The binder covered a lysine-rich surface of the target, a VapC9 PIN-like domain-containing protein from Nitrososphaerota. This surface consisted of one face of a helix and a neighboring loop, and the 71-residue minibinder lay against it with two helices of its own.

Target sequence: MKVLFDASFLMLSAELGKDLISLAEDAIGEKIEPYILCDSIEELKAISKHRGKRASLAKVALKLAEKMTLIKLDLEEALEVDEKLLRASRMHGLILATIDSKLMKKARETGIPVLSVGRGLKIRLEGIIP

Starting binder: MESNSFFSPEEFAEFLMKILEEFIEELEKDGGDDEDIEYLQRLYDRVRRRYYEARYRRRRRRRNARRRFFQ

The two are predicted to dock like this:
């Protein structure tokens, strides 16, 4: 199953020191084909240029992203990465993986399936899976 | 595909330990904030604990499989 990961999901994986994608595969019982936007990579790079723990976690998140398939949107009208994530998910039939509650709400409202991590590392898969 | 789906818990922990070691060394060398170094050291310690726990579980499973094979 094809999943588009946002920066928040990778940052959580780095912060916990856990392979959340493998945990999701175990919980769902299906292999995940991981995708990431160029824009999400740029978000992580911007964070990583600062000093401090969050910048170090962003560098870890970038290492995790190295094995993902990169998506670059050809014509970009949206200003925010959240809107690009929703558009890419619709265009490519991807499940959206995020822990950002505002993005999850927008995905639900527009019929995009969501993969999330709840309390106690519970994997949740919501919506109609393509 | 040798992506994240092929990491064992032990392999993933080892991967993160190596990354964190390098980042901690860079911060120490560059005079990084002690608070940030301590945070990364605590994260490293959590990941190291998981590494040894995963290694212990793998070794127990191997011993149990061998015992059942010879029963």
């Amino acid at each position: 199953m094809k999943v588009l990961f946002d920066a928040s999901f990778l940052m959580l994986s780095a912060e916990l020191g856990k392979d959340l994608i493998s945990l999701a595969e175990d919980a769902i019982g299906e292999k995940i084909e991981p995708y990431i936007l160029c824009d999400s990579i740029e978000e992580l790079k911007a964070i990583s240029k600062h000093r401090g723990k969050r910048a170090s976690l962003a560098k870890v998140a970038l290492k995790l992203a190295e094995k993902m398939t990169l998506i670059k949107l050809d014509l970009e009208e949206a200003l925010e990465v959240d809107e690009k994530l929703l558009r890419a998910s619709r265009m490519h039939g991807l499940i959206l993986a995020t822990i950002d509650s505002k993005l999850m709400k927008k995905a639900r409202e527009t019929g995009i399936p969501v993969l999330s991590v709840g309390r106690g590392l519970k994997i949740r898969l919501e919506g109609i899976i393509p | 595909m040798e992506s994240n789906s092929f990491f064992s818990p032990e392999e993933f922990a080892e991967f993160l330990m190596k990354i964190l070691e390098e980042f901690i060394e860079e911060l120490e060398k560059d005079g990084g904030d002690d608070e940030d170094i301590e945070y990364l050291q605590r994260l490293y310690d959590r990941v190291r604990r998981r590494y040894y726990e995963a290694r212990y579980r793998r070794r127990r499973r191997r011993r149990n499989a061998r015992r059942r094979f010879f029963q």

All structures and binding outcomes here were computed from models of the interface, and none was measured. Each trial mutated the binder and was compared with the template, the best design up to that point, which was initially the starting binder.

## Trial 1: N4F/F12S

Binder N4, in the N-terminal loop, grazed target D19, I21 and S22, while F12, in helix 1, packed against target K18, D19 and L64. The variant was a much poorer predicted binder and could not be placed reliably on the target. Serine probably left the phenyl ring's space unfilled, although N4F may have contributed.

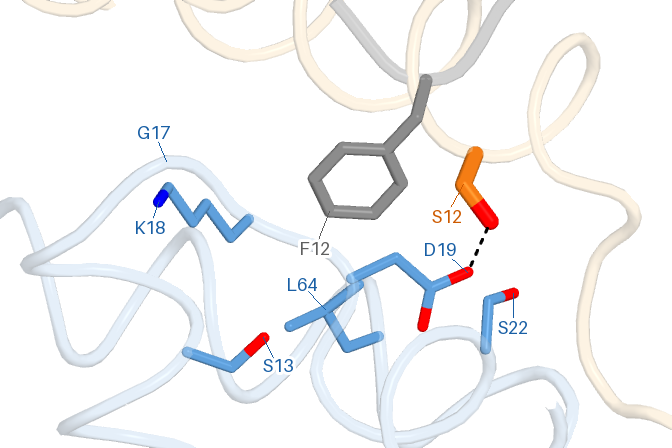
F12S near target K18, D19 and L64, with the old side chain gray, the new one orange and target residues blue. Only one of the repeated predictions is pictured each time, with dashes for its possible hydrogen bonds; only those that persist from model to model count as bonds in the text.

## Trial 2: L20I/V47I

L20 in helix 1 lightly touched target V60, and V47 in helix 2 lightly touched target G17. Together the mutations gave a poorer predicted binder with an uncertain pose. Such faint contacts did not explain the loss.

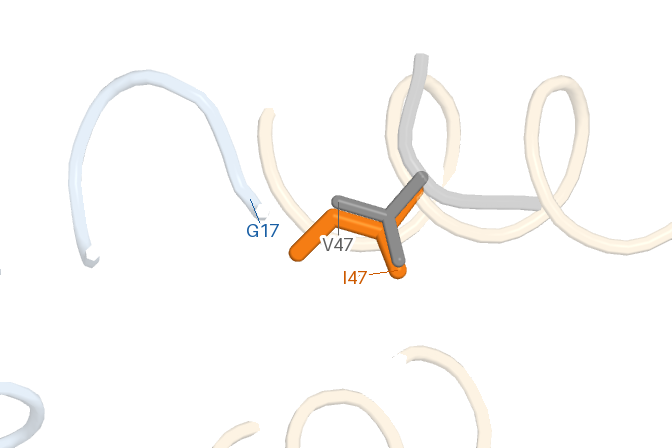
V47I beside target G17.

## Trial 3: F12N/F23Y

Both phenylalanines lay in helix 1, F12 against target K18, D19 and L64, and F23 against target K59 and V60. This was a much poorer predicted binder, lacking a dependable pose. Asparagine offered less packing surface, and the tyrosine hydroxyl may have been hard to accommodate beside valine.

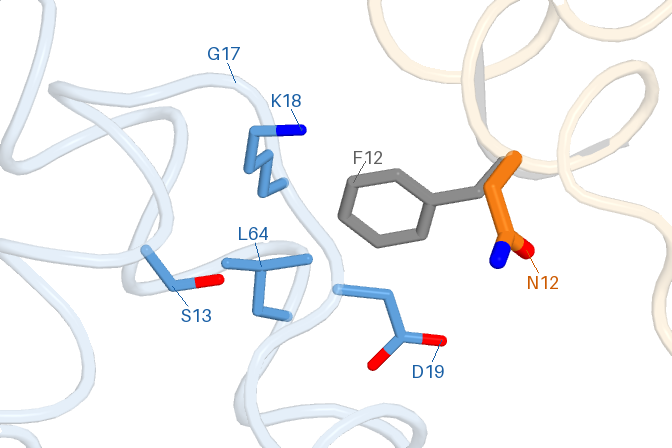
F12N near target K18, D19 and L64, with the variant laid onto the template's pose.

## Trial 4: L16Y/G31W

Binder L16, in helix 1, rested on target G17, and G31, in the loop between the helices, brushed target R51. A poorer predicted binder resulted, and its position was unresolved. Glycine lets a partner approach the backbone closely, so tyrosine may have fitted badly over G17. Tryptophan could also have strained the binder's loop.

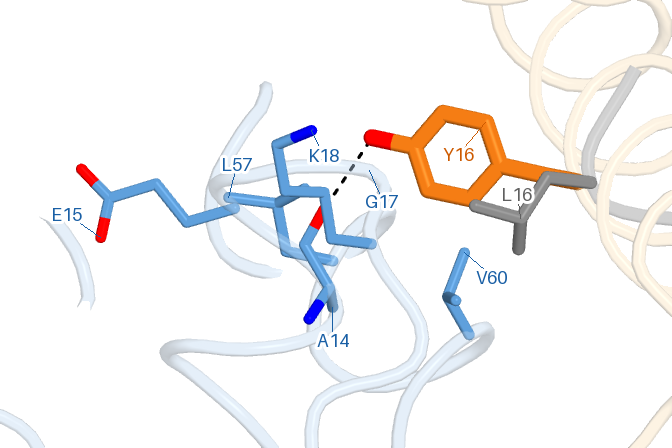
L16Y near target G17, K18 and V60.

## Trial 5: F12H/R50L

F12 lay on target K18, D19 and L64. R50, in helix 2, hydrogen-bonded to the backbone of target L16 and G17 and packed against K18 despite their shared positive charge. The pair made a much poorer predicted binder, with no trustworthy placement. Leucine removed the like charge but could not supply those hydrogen bonds, and histidine may have packed less well than phenylalanine.

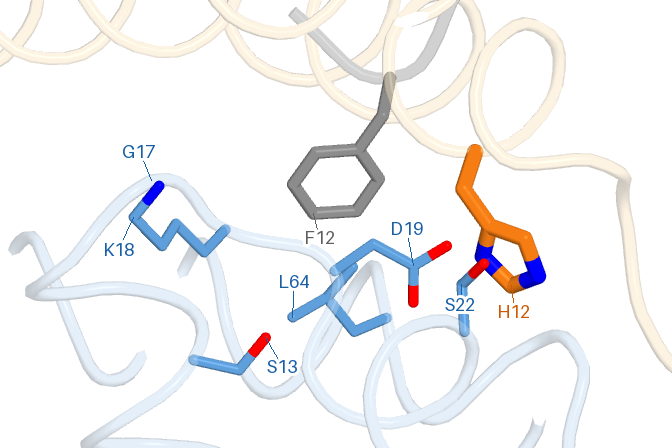
F12H near target K18, D19 and L64.

## Trial 6: L43N/R50Q

L43, in helix 2, skimmed target A14 through G17 and L57, close to where R50 bonded to the target backbone. The variant was a poorer predicted binder whose pose remained unsettled. Glutamine can donate hydrogen bonds but may have lacked arginine's reach, while asparagine could have weakened the binder's hydrophobic packing.

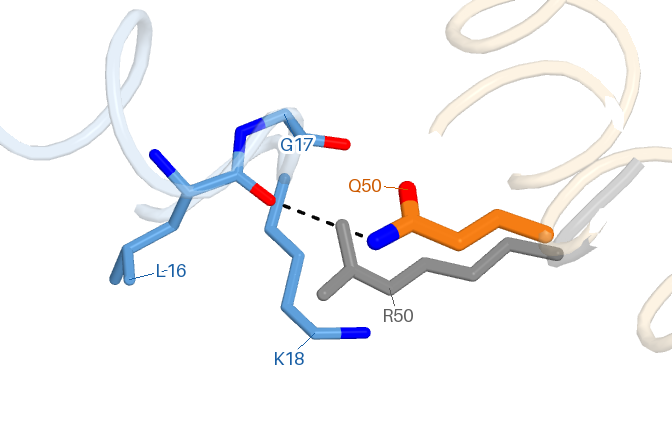
R50Q beside target L16, G17 and K18.

## Trial 7: L16Q/D33N

Binder L16 covered target G17, whereas D33, in the connecting loop, had no persistent target contact. These mutations produced a much poorer predicted binder, which could not be positioned with confidence. Taken with trial 4, this suggested that leucine's shape and nonpolar surface suited G17, though neither trial changed it alone.

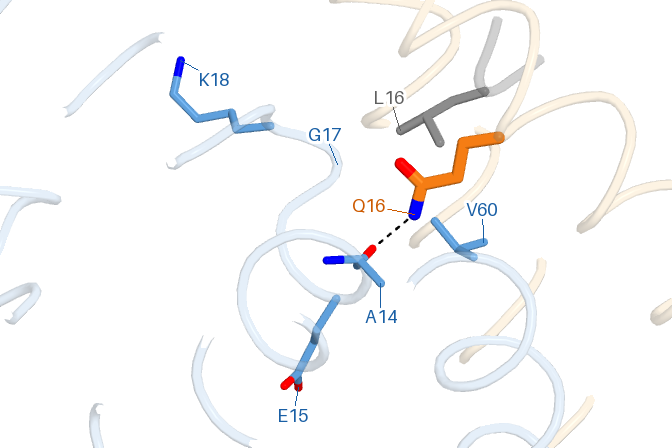
L16Q near target E15, G17 and V60.

## Trial 8: D30W/L40F

D30, at the end of helix 1, just reached target R51, and L40, in helix 2, packed against target S56. The outcome was a poorer predicted binder without a well-defined pose. Either larger ring may have crowded the interface, and D30W also removed a negative charge near arginine.

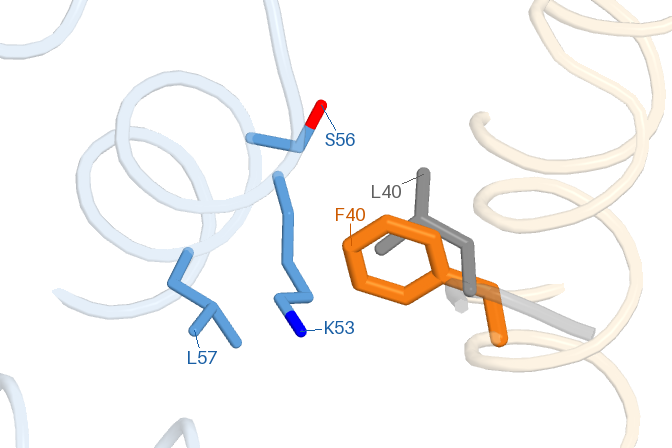
L40F near target K53, S56 and L57.

## Trial 9: F12W/F23V

F12 still lay against target K18, D19 and L64, and F23 against target K59 and V60. The variant was a much better predicted binder and became the template.

W12 packed on target G17, K18 and D19 and hydrogen-bonded to D19, something a phenyl ring cannot do. V23 retained K59 and V60 and added K63. Binder I19 and L20 gained packing on target L64 and V60, respectively, and binder E22 formed a salt bridge with target K63. The smaller valine may have let helix 1 settle closer while tryptophan covered the loop, but their contributions could not be separated.

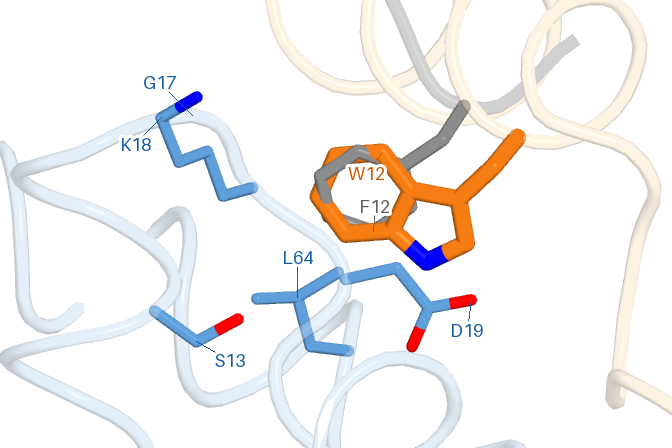
F12W near target G17, K18 and D19.

## Trial 10: V23Y/D33W

In the new template, V23 sat against target K59, V60 and K63, and D33 packed and formed a salt bridge with target R51. Replacing both gave a much poorer predicted binder with no reliable pose. As in trial 3, tyrosine may have been too bulky or polar at position 23, and tryptophan could not preserve the salt bridge.

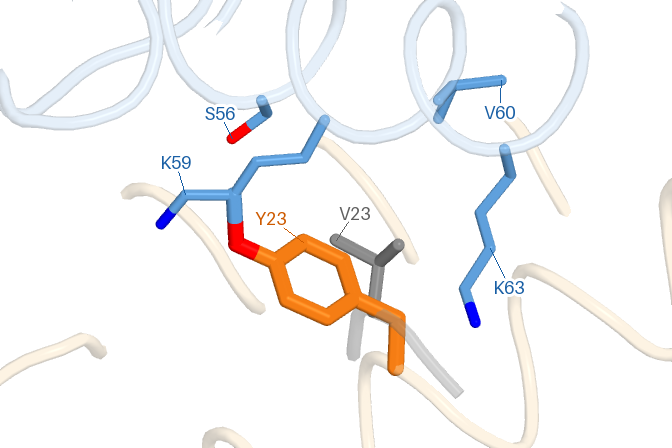
V23Y near target K59, V60 and K63.

## Trial 11: F6L/D33L

F6, in the N-terminal loop, packed on target P34, and D33 paired with target R51. The variant was a comparable predicted binder, so the template was kept. L6 only grazed target I21 and S22, while L33 still packed on R51. Binder G31 and D36 gained hydrogen bonds to target R51 and the K53 backbone, respectively, perhaps offsetting the lost salt bridge.

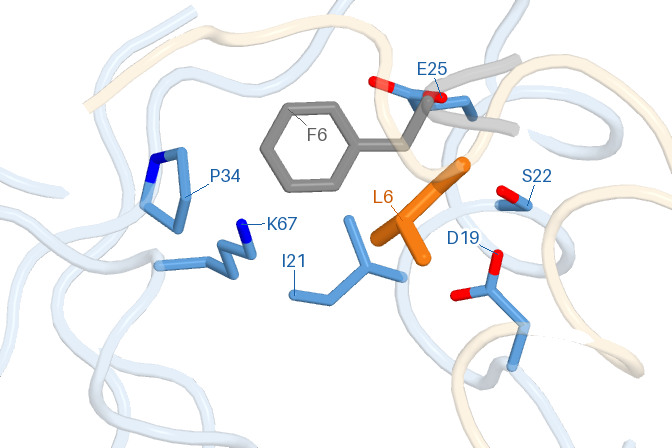
F6L near target I21, S22 and P34.

## Trial 12: F7M/Y39D

F7, in the N-terminal loop, made only glancing contact with target D19, S22 and K67. Y39, in helix 2, packed against target K53 and L57. A better predicted binder emerged and replaced the template.

M7 packed on target K67, and D39 kept the packing on K53 while adding a salt bridge to it. Flexible methionine plausibly suited one lysine's hydrocarbon stem, and aspartate the other's charged tip, though neither was tested alone.

Helix 1 also changed partners. Binder V23 and L27 gained packing on target S56 and G52, and binder E26 formed a salt bridge with target K59. The contacts gained by I19, L20 and E22 in trial 9 disappeared.

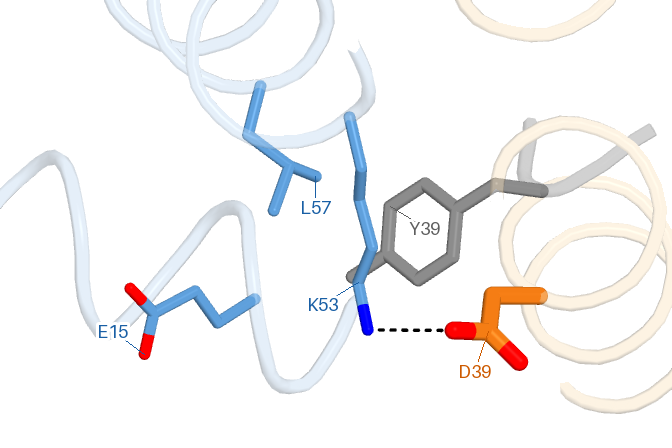
Y39D near target K53 and L57.

## Trial 13: D36Y/L43M

In helix 2, D36 packed on target K53 and hydrogen-bonded to its backbone, while L43 skimmed target A14 through G17 and L57. The result was a much poorer predicted binder of uncertain placement. Tyrosine probably could not reproduce the short carboxylate's backbone bond, although methionine may also have disturbed packing.

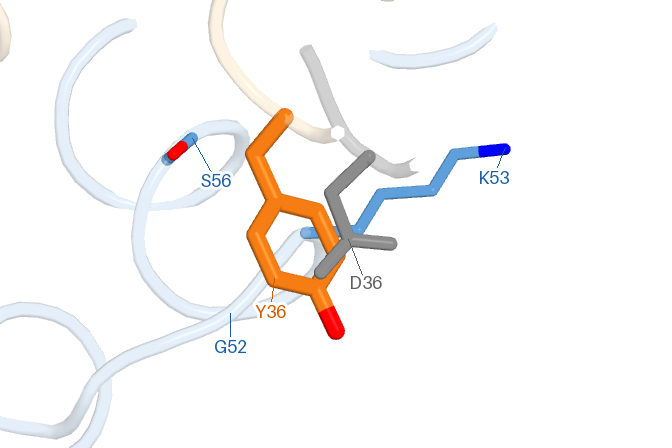
D36Y near target G52, K53 and S56.

## Trial 14: N4L/E14A

N4 now brushed target L64 and K67, and E14, in helix 1, had no lasting target contact. This variant was a much poorer predicted binder. L4 packed on target I21 and K67, A14 stayed out of contact, and binder E22 regained its salt bridge. However, the contacts gained by V23, E26 and L27 in trial 12 were lost. Extra packing at the N-terminus may have come at the cost of shifting helix 1.

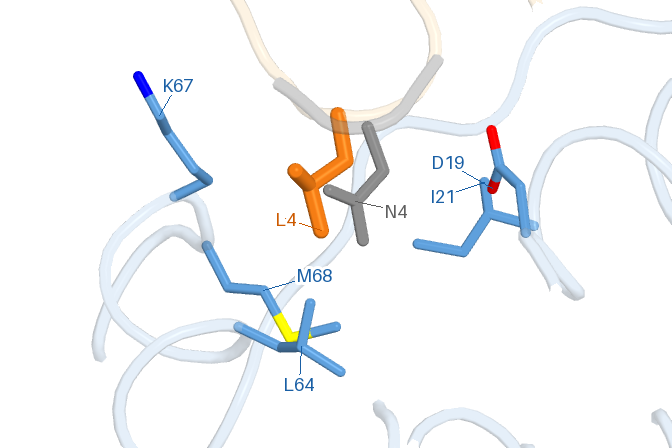
N4L near target I21, L64 and K67.

## Trial 15: S5G/F15H

S5, in the N-terminal loop, hydrogen-bonded to target E25, and F15, in helix 1, packed on target K67. The pair yielded a poorer predicted binder. H15 still packed on K67, but G5 lost the hydrogen bond and only grazed target K31. Binder I19, E22 and V23 regained contacts with target L64 or K63, while those with target G52, S56 and the K59 charge were lost as in trial 14. A looser loop may have permitted a similar shift.

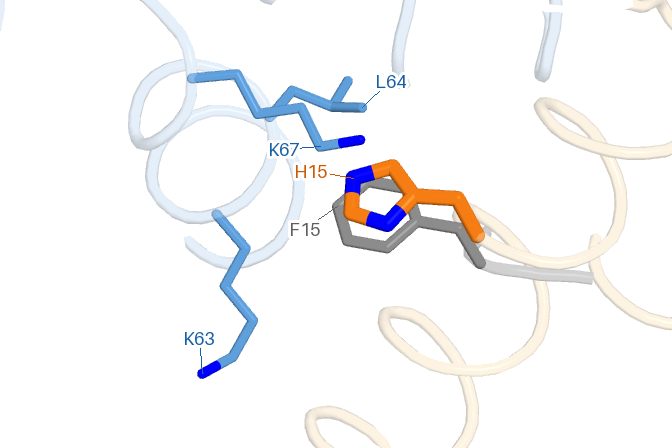
F15H near target K63, L64 and K67.

## Trial 16: W12E/E26Q

W12 covered target G17, K18 and D19, and E26 formed its salt bridge with target K59. The variant was about as good a predicted binder as the template, which was retained.

E12 packed on target D19 and hydrogen-bonded to its backbone, whereas Q26 had no lasting contact. Binder M7, I19 and V23 each lost some packing, but F6 gained packing on target E25, G29 and E30, possibly compensating. Position 12 therefore did not strictly need a ring, and the E26 salt bridge was dispensable in this combination.

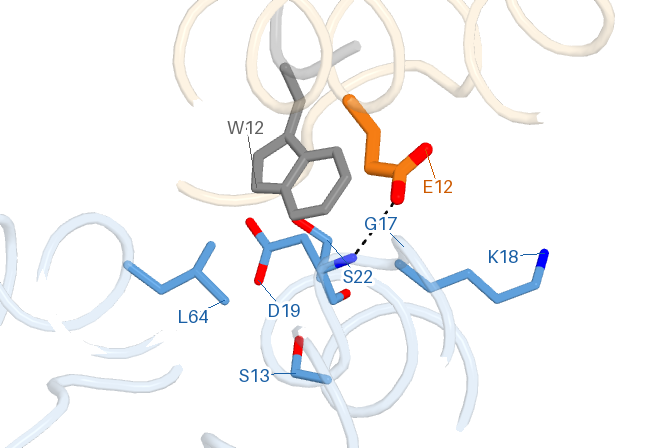
W12E near target G17, K18 and D19.

## What the predictions favored

The best design came from trial 12 and carried F7M/F12W/F23V/Y39D. It was a much better predicted binder than the starting design, with a confidently modeled interface.

Final binder: MESNSFMSPEEWAEFLMKILEEVIEELEKDGGDDEDIEDLQRLYDRVRRRYYEARYRRRRRRRNARRRFFQ

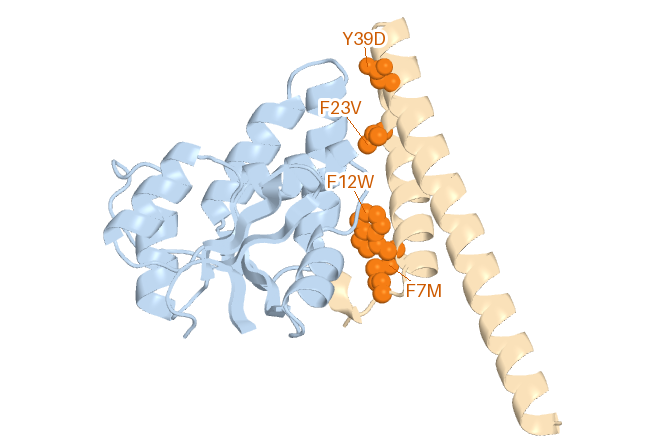
The whole final complex, with the target pale blue, the binder pale orange and side chains that differ from the start as orange spheres.

Because mutations came in pairs, each positional preference was an inference. At the target's G17–D19 loop, the predictions favored a binder residue 12 able both to pack and to hydrogen-bond, such as tryptophan or, in one combination, glutamate. They also favored keeping binder L16 over G17 and R50 against the loop's backbone.

Along the target helix, the favored design placed nonpolar I19, V23, L27 and L40 on the surface from G52 to K63, with M7 and F15 on K67 and the S5 hydroxyl at target E25. Its acidic D36 and D39 met the backbone and charge of target K53.

The predictions argued against serine, asparagine or histidine at binder position 12, tyrosine at 23, new aromatic bulk at 16, 36 or 40, and replacement of R50. Overall, they favored close-fitting nonpolar side chains along helix 1 and short acidic ones around target K53.